# Substitutions in a minibinder against a Chloroflexota dehydratase

The target is a dehydratase from Chloroflexota.

Target sequence: MSILSAAIGEELSPLVKPPVTGEQLQRYANASGDHNPIHLDEEAAHRVGLDSVIAHGMLSMAFLGQFVTQHISDNPEAYLAHLRVRFMNMVRLGDTLTCHGLVKARTTDNNGDISVVIECWAQNQKGEKVTAGEAIISVPLDNKEEVNI

Starting minibinder sequence: MTEAERLAVQAIVAIISIFSGGKLNEEPKKVKTPEDAIELLKKLKEDPNFDIKKALGLVLISLAEDPEAEKVAQEIFKKVGVIQ

All structures and binding outcomes here are computational predictions, and none has been measured.

## Round 1: Leu56Ile

The starting design is our first reference. Leu56, in the binder's fourth helix, rests against target Ala31 and is changed to isoleucine. The variant ranks worse and is set aside. Ile56 keeps no consistent hold on the target, perhaps because a side chain that branches next to the backbone reaches Ala31 less easily.

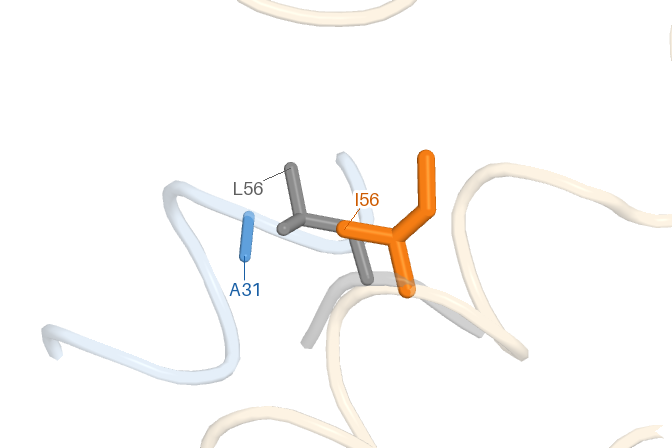
Leu56Ile beside target Ala31, with the old side chain in gray, the new one in orange and the target in blue. Each close-up shows one of several predicted models, with close polar atoms joined by dashes; the description keeps to bonds found in a majority of the models.

## Round 2: Lys32Trp and Glu70Tyr

Aromatics replace binder Lys32, which forms a salt bridge with target Glu77, and binder Glu70, which forms one with target Arg27. The pair scores far below the reference and is dropped. The binder can no longer be placed reliably on the target. Lost charge pairing is a plausible cause, though we cannot divide the blame between the substitutions.

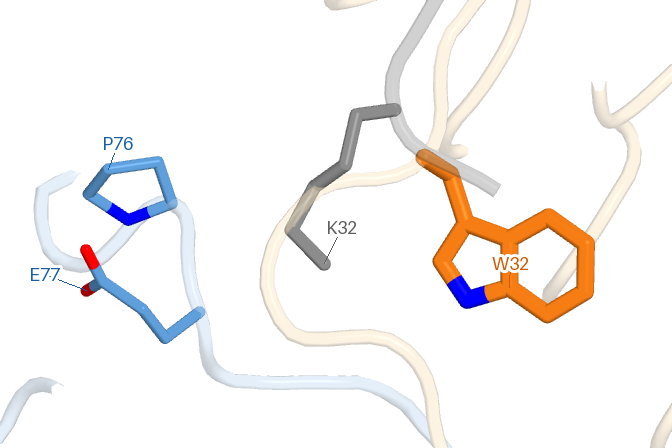
Lys32Trp with target Pro76 and Glu77.

## Round 3: Lys29Met

In the binder's second helix, Lys29 lies against target Tyr79. With methionine there, the design is predicted to bind worse, so lysine stays. Met29 only grazes target Tyr79, Leu80 and Ala81. Binder Ile18 picks up target Val85 and binder Pro28 picks up Ala81, but the binder loses both Ser17's hydrogen bond to the Leu80 backbone and Glu70's salt bridge to Arg27. Such scattered changes suggest that the whole binder shifts.

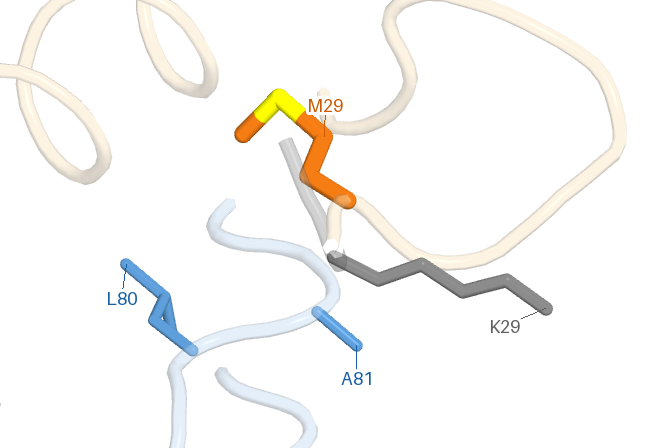
Lys29Met near target Leu80 and Ala81, with the old binder superimposed on the new pose.

## Round 4: Ser17Ala and Glu65Asp

Binder Ser17 touches target Leu80 and Ala81 and hydrogen-bonds to the Leu80 backbone, while binder Glu65 pairs with target Lys17 and leans on Pro18. Both are shortened, to alanine and aspartate respectively. The modelled interface deteriorates, and the reference stands.

Ala17 still touches Leu80, without the hydrogen bond, and Asp65 keeps the salt bridge but leaves Pro18. Either loss could matter, and a new hydrogen bond from binder Arg6 to the backbone of target Ser73 apparently does not compensate.

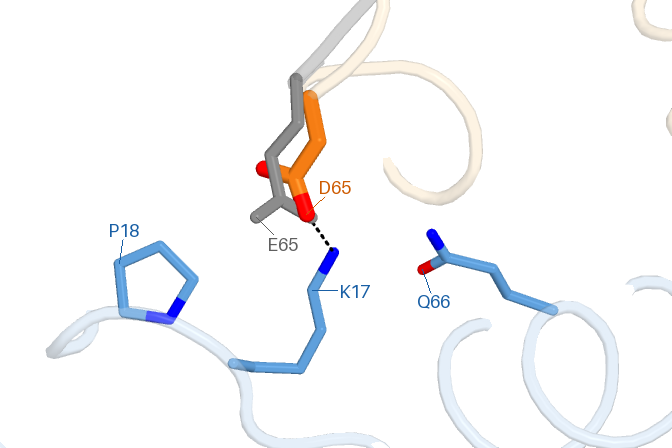
Glu65Asp with target Lys17, Pro18 and Gln66.

## Round 5: Leu56Met and Glu65Ile

Methionine replaces binder Leu56, next to target Ala31, and isoleucine replaces binder Glu65, the partner of target Lys17 and Pro18. This design ranks far worse and is discarded. The prediction gives no trustworthy arrangement from which to read contacts. Isoleucine cannot pair with a lysine's charge, which makes it a suspect, but the methionine may also contribute.

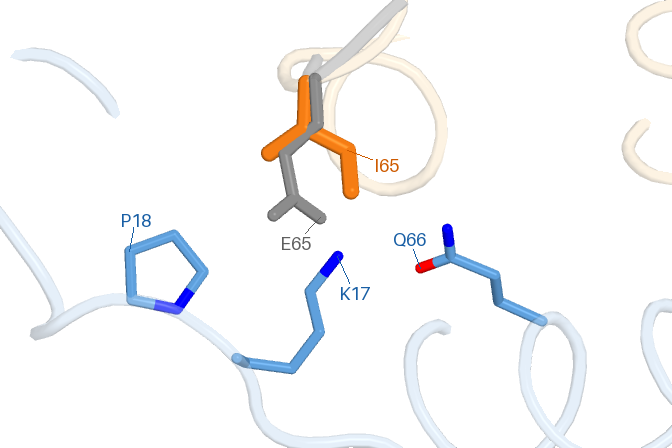
Glu65Ile with target Lys17, Pro18 and Gln66.

## Round 6: Ser17Ile and Pro28Ile

Binder Ser17, at target Leu80 and Ala81, and binder Pro28, against target Tyr79, both become isoleucine. The variant scores about level with the reference, which we keep.

Ile17 touches Leu80 without a hydrogen bond, and Ile28 finds no lasting partner. Binder Asn25 now meets Tyr79, while binder Ile61 parts from target Tyr28 and Phe63. The contacts do not explain why these losses cost so little.

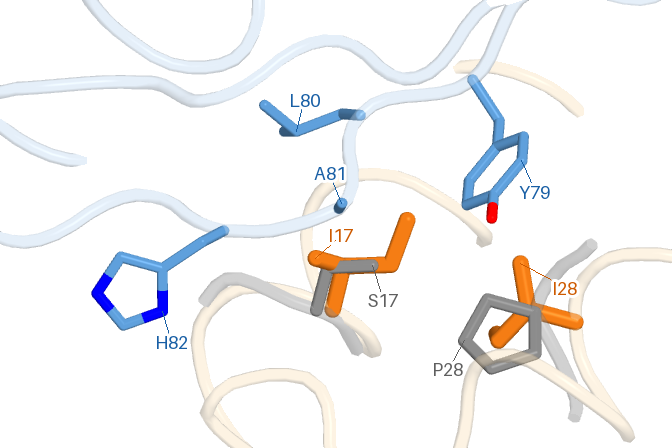
Ser17Ile and Pro28Ile along target Tyr79, Leu80, Ala81 and His82.

## Round 7: Val13Trp and Glu65Tyr

Val13, in the binder's first helix, just brushes target Tyr79 and Leu80. It becomes tryptophan, while binder Glu65, at target Lys17 and Pro18, becomes tyrosine. The result is predicted to bind worse and is not retained.

Trp13 settles against Tyr79 as binder Pro28 loses that contact. Tyr65 keeps Pro18 but gives up the salt bridge, so the design may be losing a charge pair while merely trading partners at Tyr79.

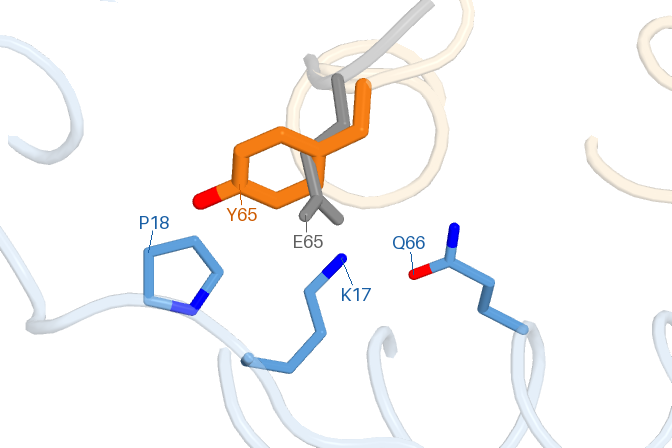
Glu65Tyr with target Lys17, Pro18 and Gln66.

## Round 8: Val13Lys

Binder Val13, at the fringe of target Tyr79 and Leu80, now changes alone, to lysine. The variant ranks better and becomes the reference. Lys13 makes only glancing contact with Tyr79, so direct contacts do not account for the gain. Lysine suits a helix better than valine does and tolerates exposure to water, either of which might help.

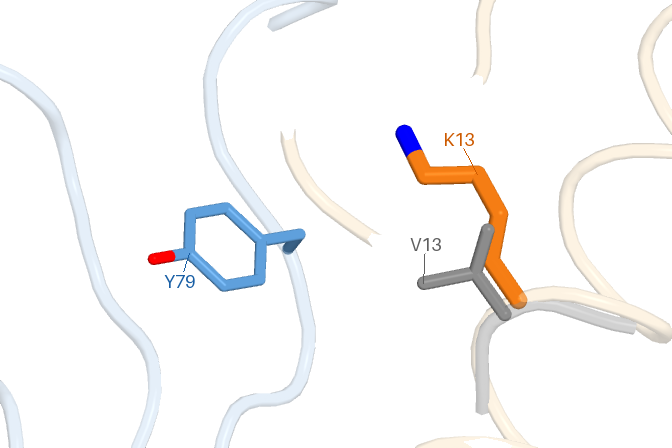
Val13Lys beside target Tyr79.

## Round 9: Ser17Ala

With Lys13 in place, alanine replaces binder Ser17, removing the hydroxyl at the backbone of target Leu80. The ranking is essentially unchanged, and serine stays.

Ala17 still touches Leu80, although binder Ile18 no longer does. Binder Leu24 reaches target Ile136, and binder Asn25 makes a main-chain hydrogen bond with target Ala81. The serine's hydrogen bond thus looks dispensable, which points to Glu65Asp as the likelier problem in round 4, albeit on a slightly different background.

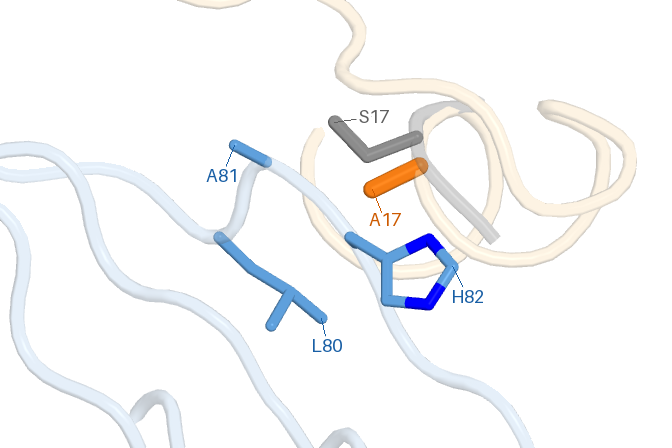
Ser17Ala with target Leu80, Ala81 and His82.

## Round 10: Lys13Leu and Ala14Lys

Binder Lys13 skims target Tyr79, and its neighbour Ala14 lightly touches target Thr69 and Leu80. They become leucine and lysine respectively. The modelled interface deteriorates sharply, and neither is kept. No dependable binding geometry emerges. A long, charged side chain may not fit where alanine sat, but the removal of Lys13 confounds that reading.

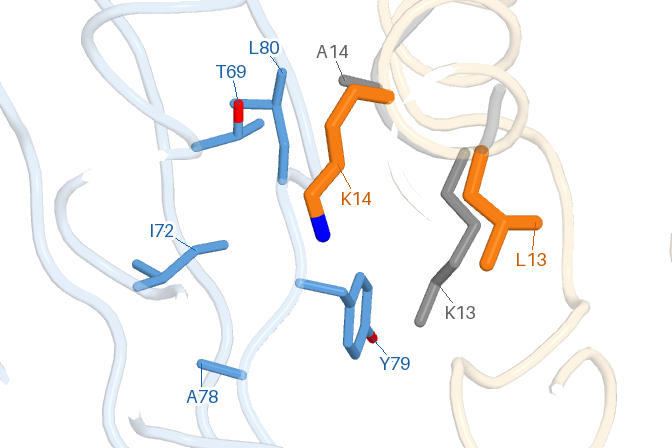
Lys13Leu and Ala14Lys with target Thr69, Ile72, Ala78, Tyr79 and Leu80.

## Round 11: Leu56Tyr

Tyrosine takes the place of binder Leu56 against target Ala31. This scores above the reference and is carried forward with Lys13. The partner is still Ala31, so any advantage probably lies in the quality of that contact. A flat ring with a longer reach may cover the small alanine better than leucine does, whereas isoleucine falls short of it.

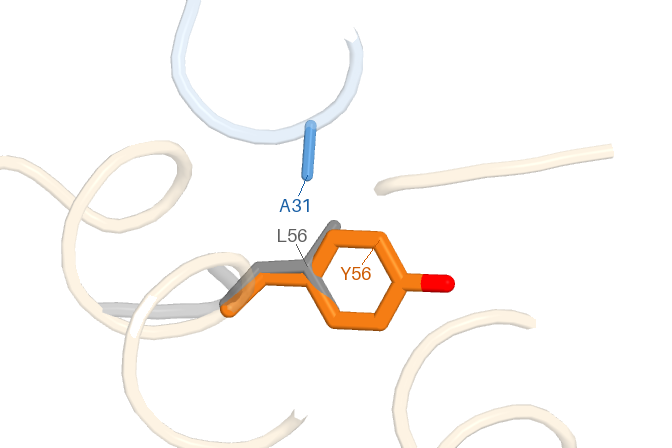
Leu56Tyr beside target Ala31.

## Round 12: Lys13Ala and Leu60Phe

In this reference, binder Lys13 grazes target Pro76, Ala78 and Tyr79, and binder Leu60 grazes target Arg27 and Ala31. Changing them to alanine and phenylalanine gives a design that ranks worse, so both revert. Phe60 lies against Arg27, while Ala13 falls out of regular contact. Losing the lysine would fit round 8 as an explanation, although the phenylalanine could carry its own cost.

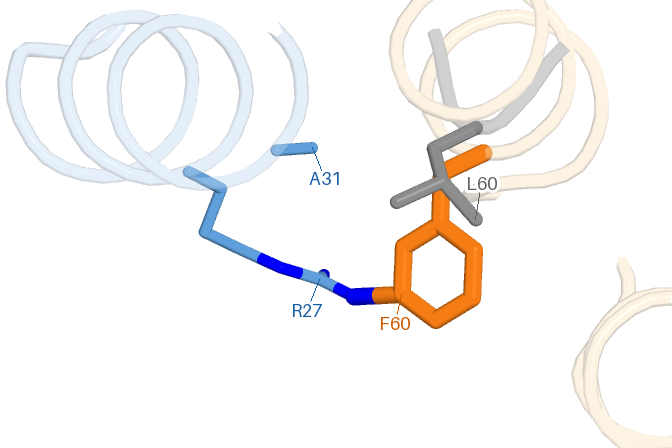
Leu60Phe with target Arg27 and Ala31.

## Round 13: Gln10Thr

Gln10, in the binder's first helix, is in marginal contact with target Thr69 and is swapped for threonine. Predicted binding is much the same, and the reference holds. Thr10 sits more snugly against Thr69, but this small patch seems to add too little to matter.

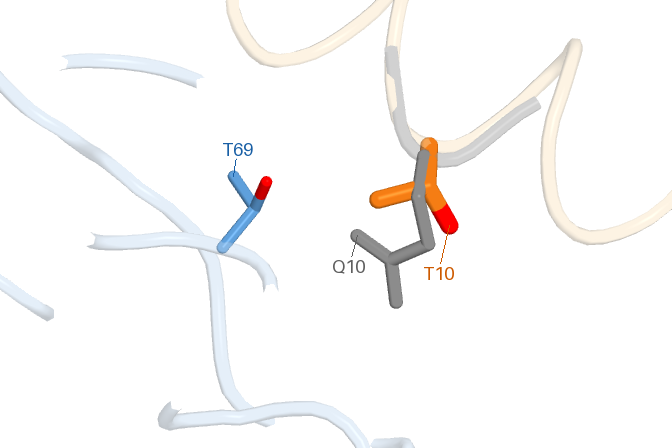
Gln10Thr beside target Thr69.

## Round 14: Lys53Tyr

Binder Lys53, which rests on target Ser32, becomes tyrosine. The two designs rank about equally, so lysine remains. Tyr53 keeps the Ser32 contact, binder Gln10 gains target Ser73, and binder Asn25 adds a backbone hydrogen bond to target Tyr79. Ser32 appears to accept either a ring or lysine's aliphatic stem.

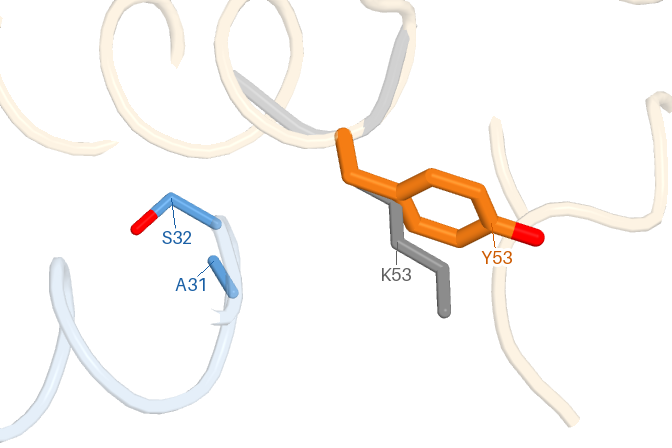
Lys53Tyr with target Ala31 and Ser32.

## Round 15: Leu58Gly

Leu58, in the binder's fourth helix, nestles against target Tyr28, Met58 and Ala62. Glycine removes its side chain altogether. The variant is predicted to bind better, and Gly58 joins Lys13 and Tyr56 in the reference.

Gly58 hardly reaches the old partners. Elsewhere, binder Ile15 regains target Ala62, binder Leu24 meets target Ile136, and binder Asn25 bonds backbone to backbone with target Ala81, while binder Ile18 leaves target Leu80. Glycine usually costs both packing and helix stability, so my inference is that the leucine's bulk keeps the rest of the binder from seating as well.

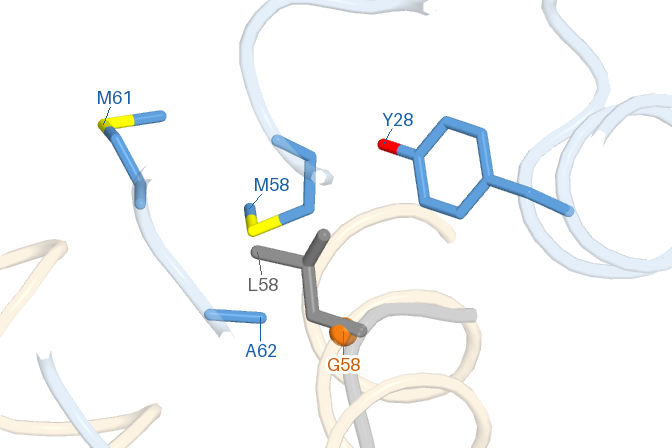
Leu58Gly with target Tyr28, Met58, Met61 and Ala62.

## Round 16: Ser62Met

Binder Ser62, now only lightly touching target Ala62 and Gln66, is lengthened to methionine. It scores on a par with the reference and is not adopted.

Met62 contacts both residues more fully, binder Ile18 returns to target Leu80, and the backbone of binder Gly21 hydrogen-bonds to target His82. However, the contacts just gained by binder Ile15, Leu24 and Asn25 disappear, so gains and losses may cancel.

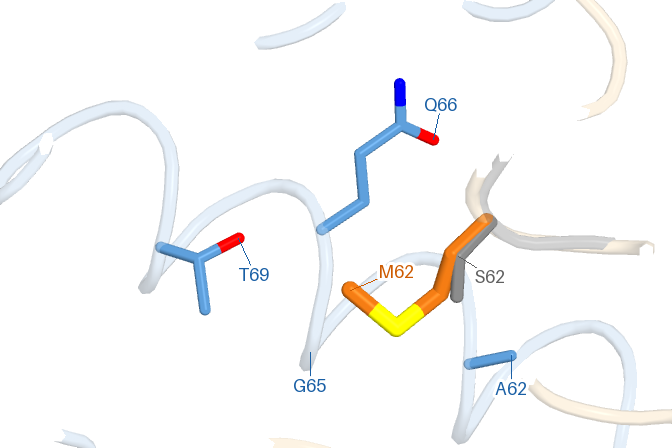
Ser62Met with target Ala62, Gly65, Gln66 and Thr69.

## Round 17: Ala64Glu

Ala64 sits in a binder loop with no regular partner on the target, and it becomes glutamate. The ranking hardly moves, and alanine stays. Glu64 does lie against target Gln24, hydrogen-bond to it and form a salt bridge with target Arg27. The cost of stripping water from these polar groups may offset their pairing.

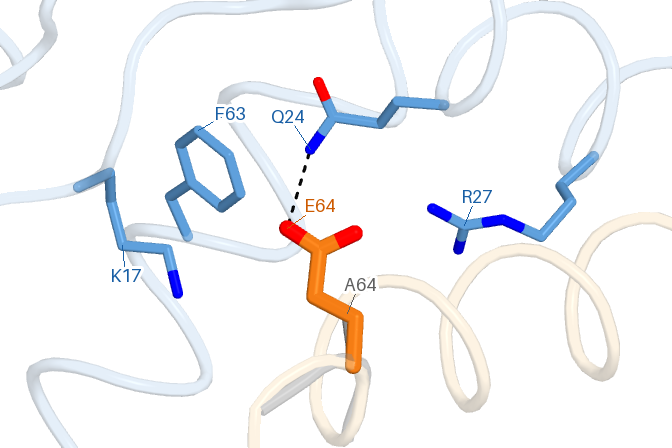
Ala64Glu with target Lys17, Gln24, Arg27 and Phe63.

## Round 18: Phe19Val and Pro28Ile

Binder Phe19, against target Met58, shrinks to valine, and binder Pro28, against target Tyr79, becomes isoleucine. The modelled interface improves, and both substitutions are kept.

Val19 only brushes Met58, which binder Ile18 now engages, and Ile28 holds Tyr79. Binder Ala14 closes on target Leu80, and binder Ser17 adds a hydrogen bond to the backbone of target Ala81. The binder gives up Leu24's contact with Ile136 and Asn25's main-chain bond with Ala81. A smaller residue at position 19 may let the first helix settle closer, but neither substitution is tested alone, so the credit belongs to the pair.

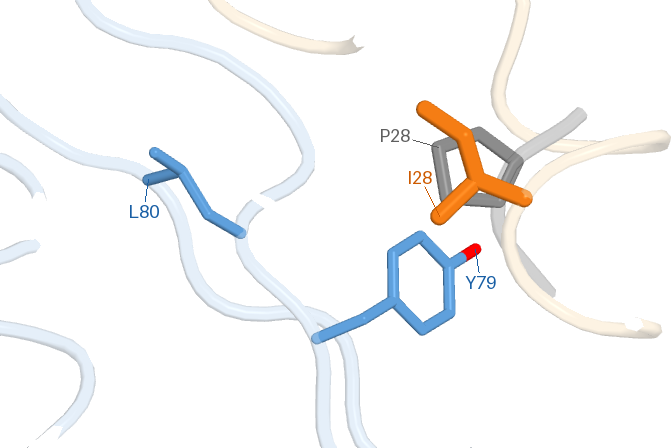
Pro28Ile with target Tyr79 and Leu80.

## The design with Val13Lys, Phe19Val, Pro28Ile, Leu56Tyr and Leu58Gly

This combination is the best of the series. It ranks far better than the start, and its interface is predicted with confidence.

Final sequence: MTEAERLAVQAIKAIISIVSGGKLNEEIKKVKTPEDAIELLKKLKEDPNFDIKKAYGGVLISLAEDPEAEKVAQEIFKKVGVIQ

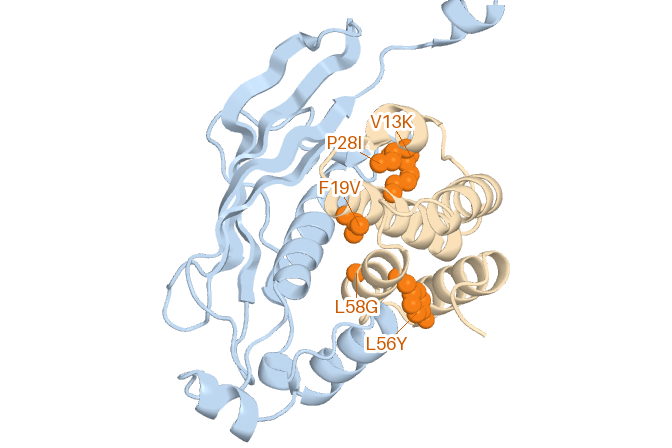
The whole final complex, with the target in pale blue, the binder in pale orange and the side chains that differ from the start as orange spheres.

## What this target wants from a binder

The predictions favor a hydrophobic centre without excess bulk. Binder Ile18 covers target Met58, Met61, Leu80 and Leu83, binder Ile15 meets target Ala62, and binder Ile61 spans target Tyr28, Met58, Leu59, Ala62 and Phe63. These isoleucines are never varied, so their importance is inferred from contacts. Nearby on the binder, glycine is preferred to leucine at 58, and valine at 19 does well together with isoleucine at 28.

Around that centre, the models favor binder Lys13 and Lys29 near target Tyr79, and binder Tyr56 over target Ala31. They also favor keeping complementary charges, with binder Lys32, Glu65 and Glu70 facing target Glu77, Lys17 and Arg27 respectively. Every design that alters one of these ranks lower, although always with a second substitution present.

The predictions argue against isoleucine at binder position 56, methionine at 29 and, less certainly, lysine at 14 or phenylalanine at 60. Binder positions 10, 17, 53, 62 and 64 tolerate the alternatives tried without benefiting from them. On this surface, an added contact often leaves predicted binding where it was, while less bulk near target Met58 accompanies better rankings.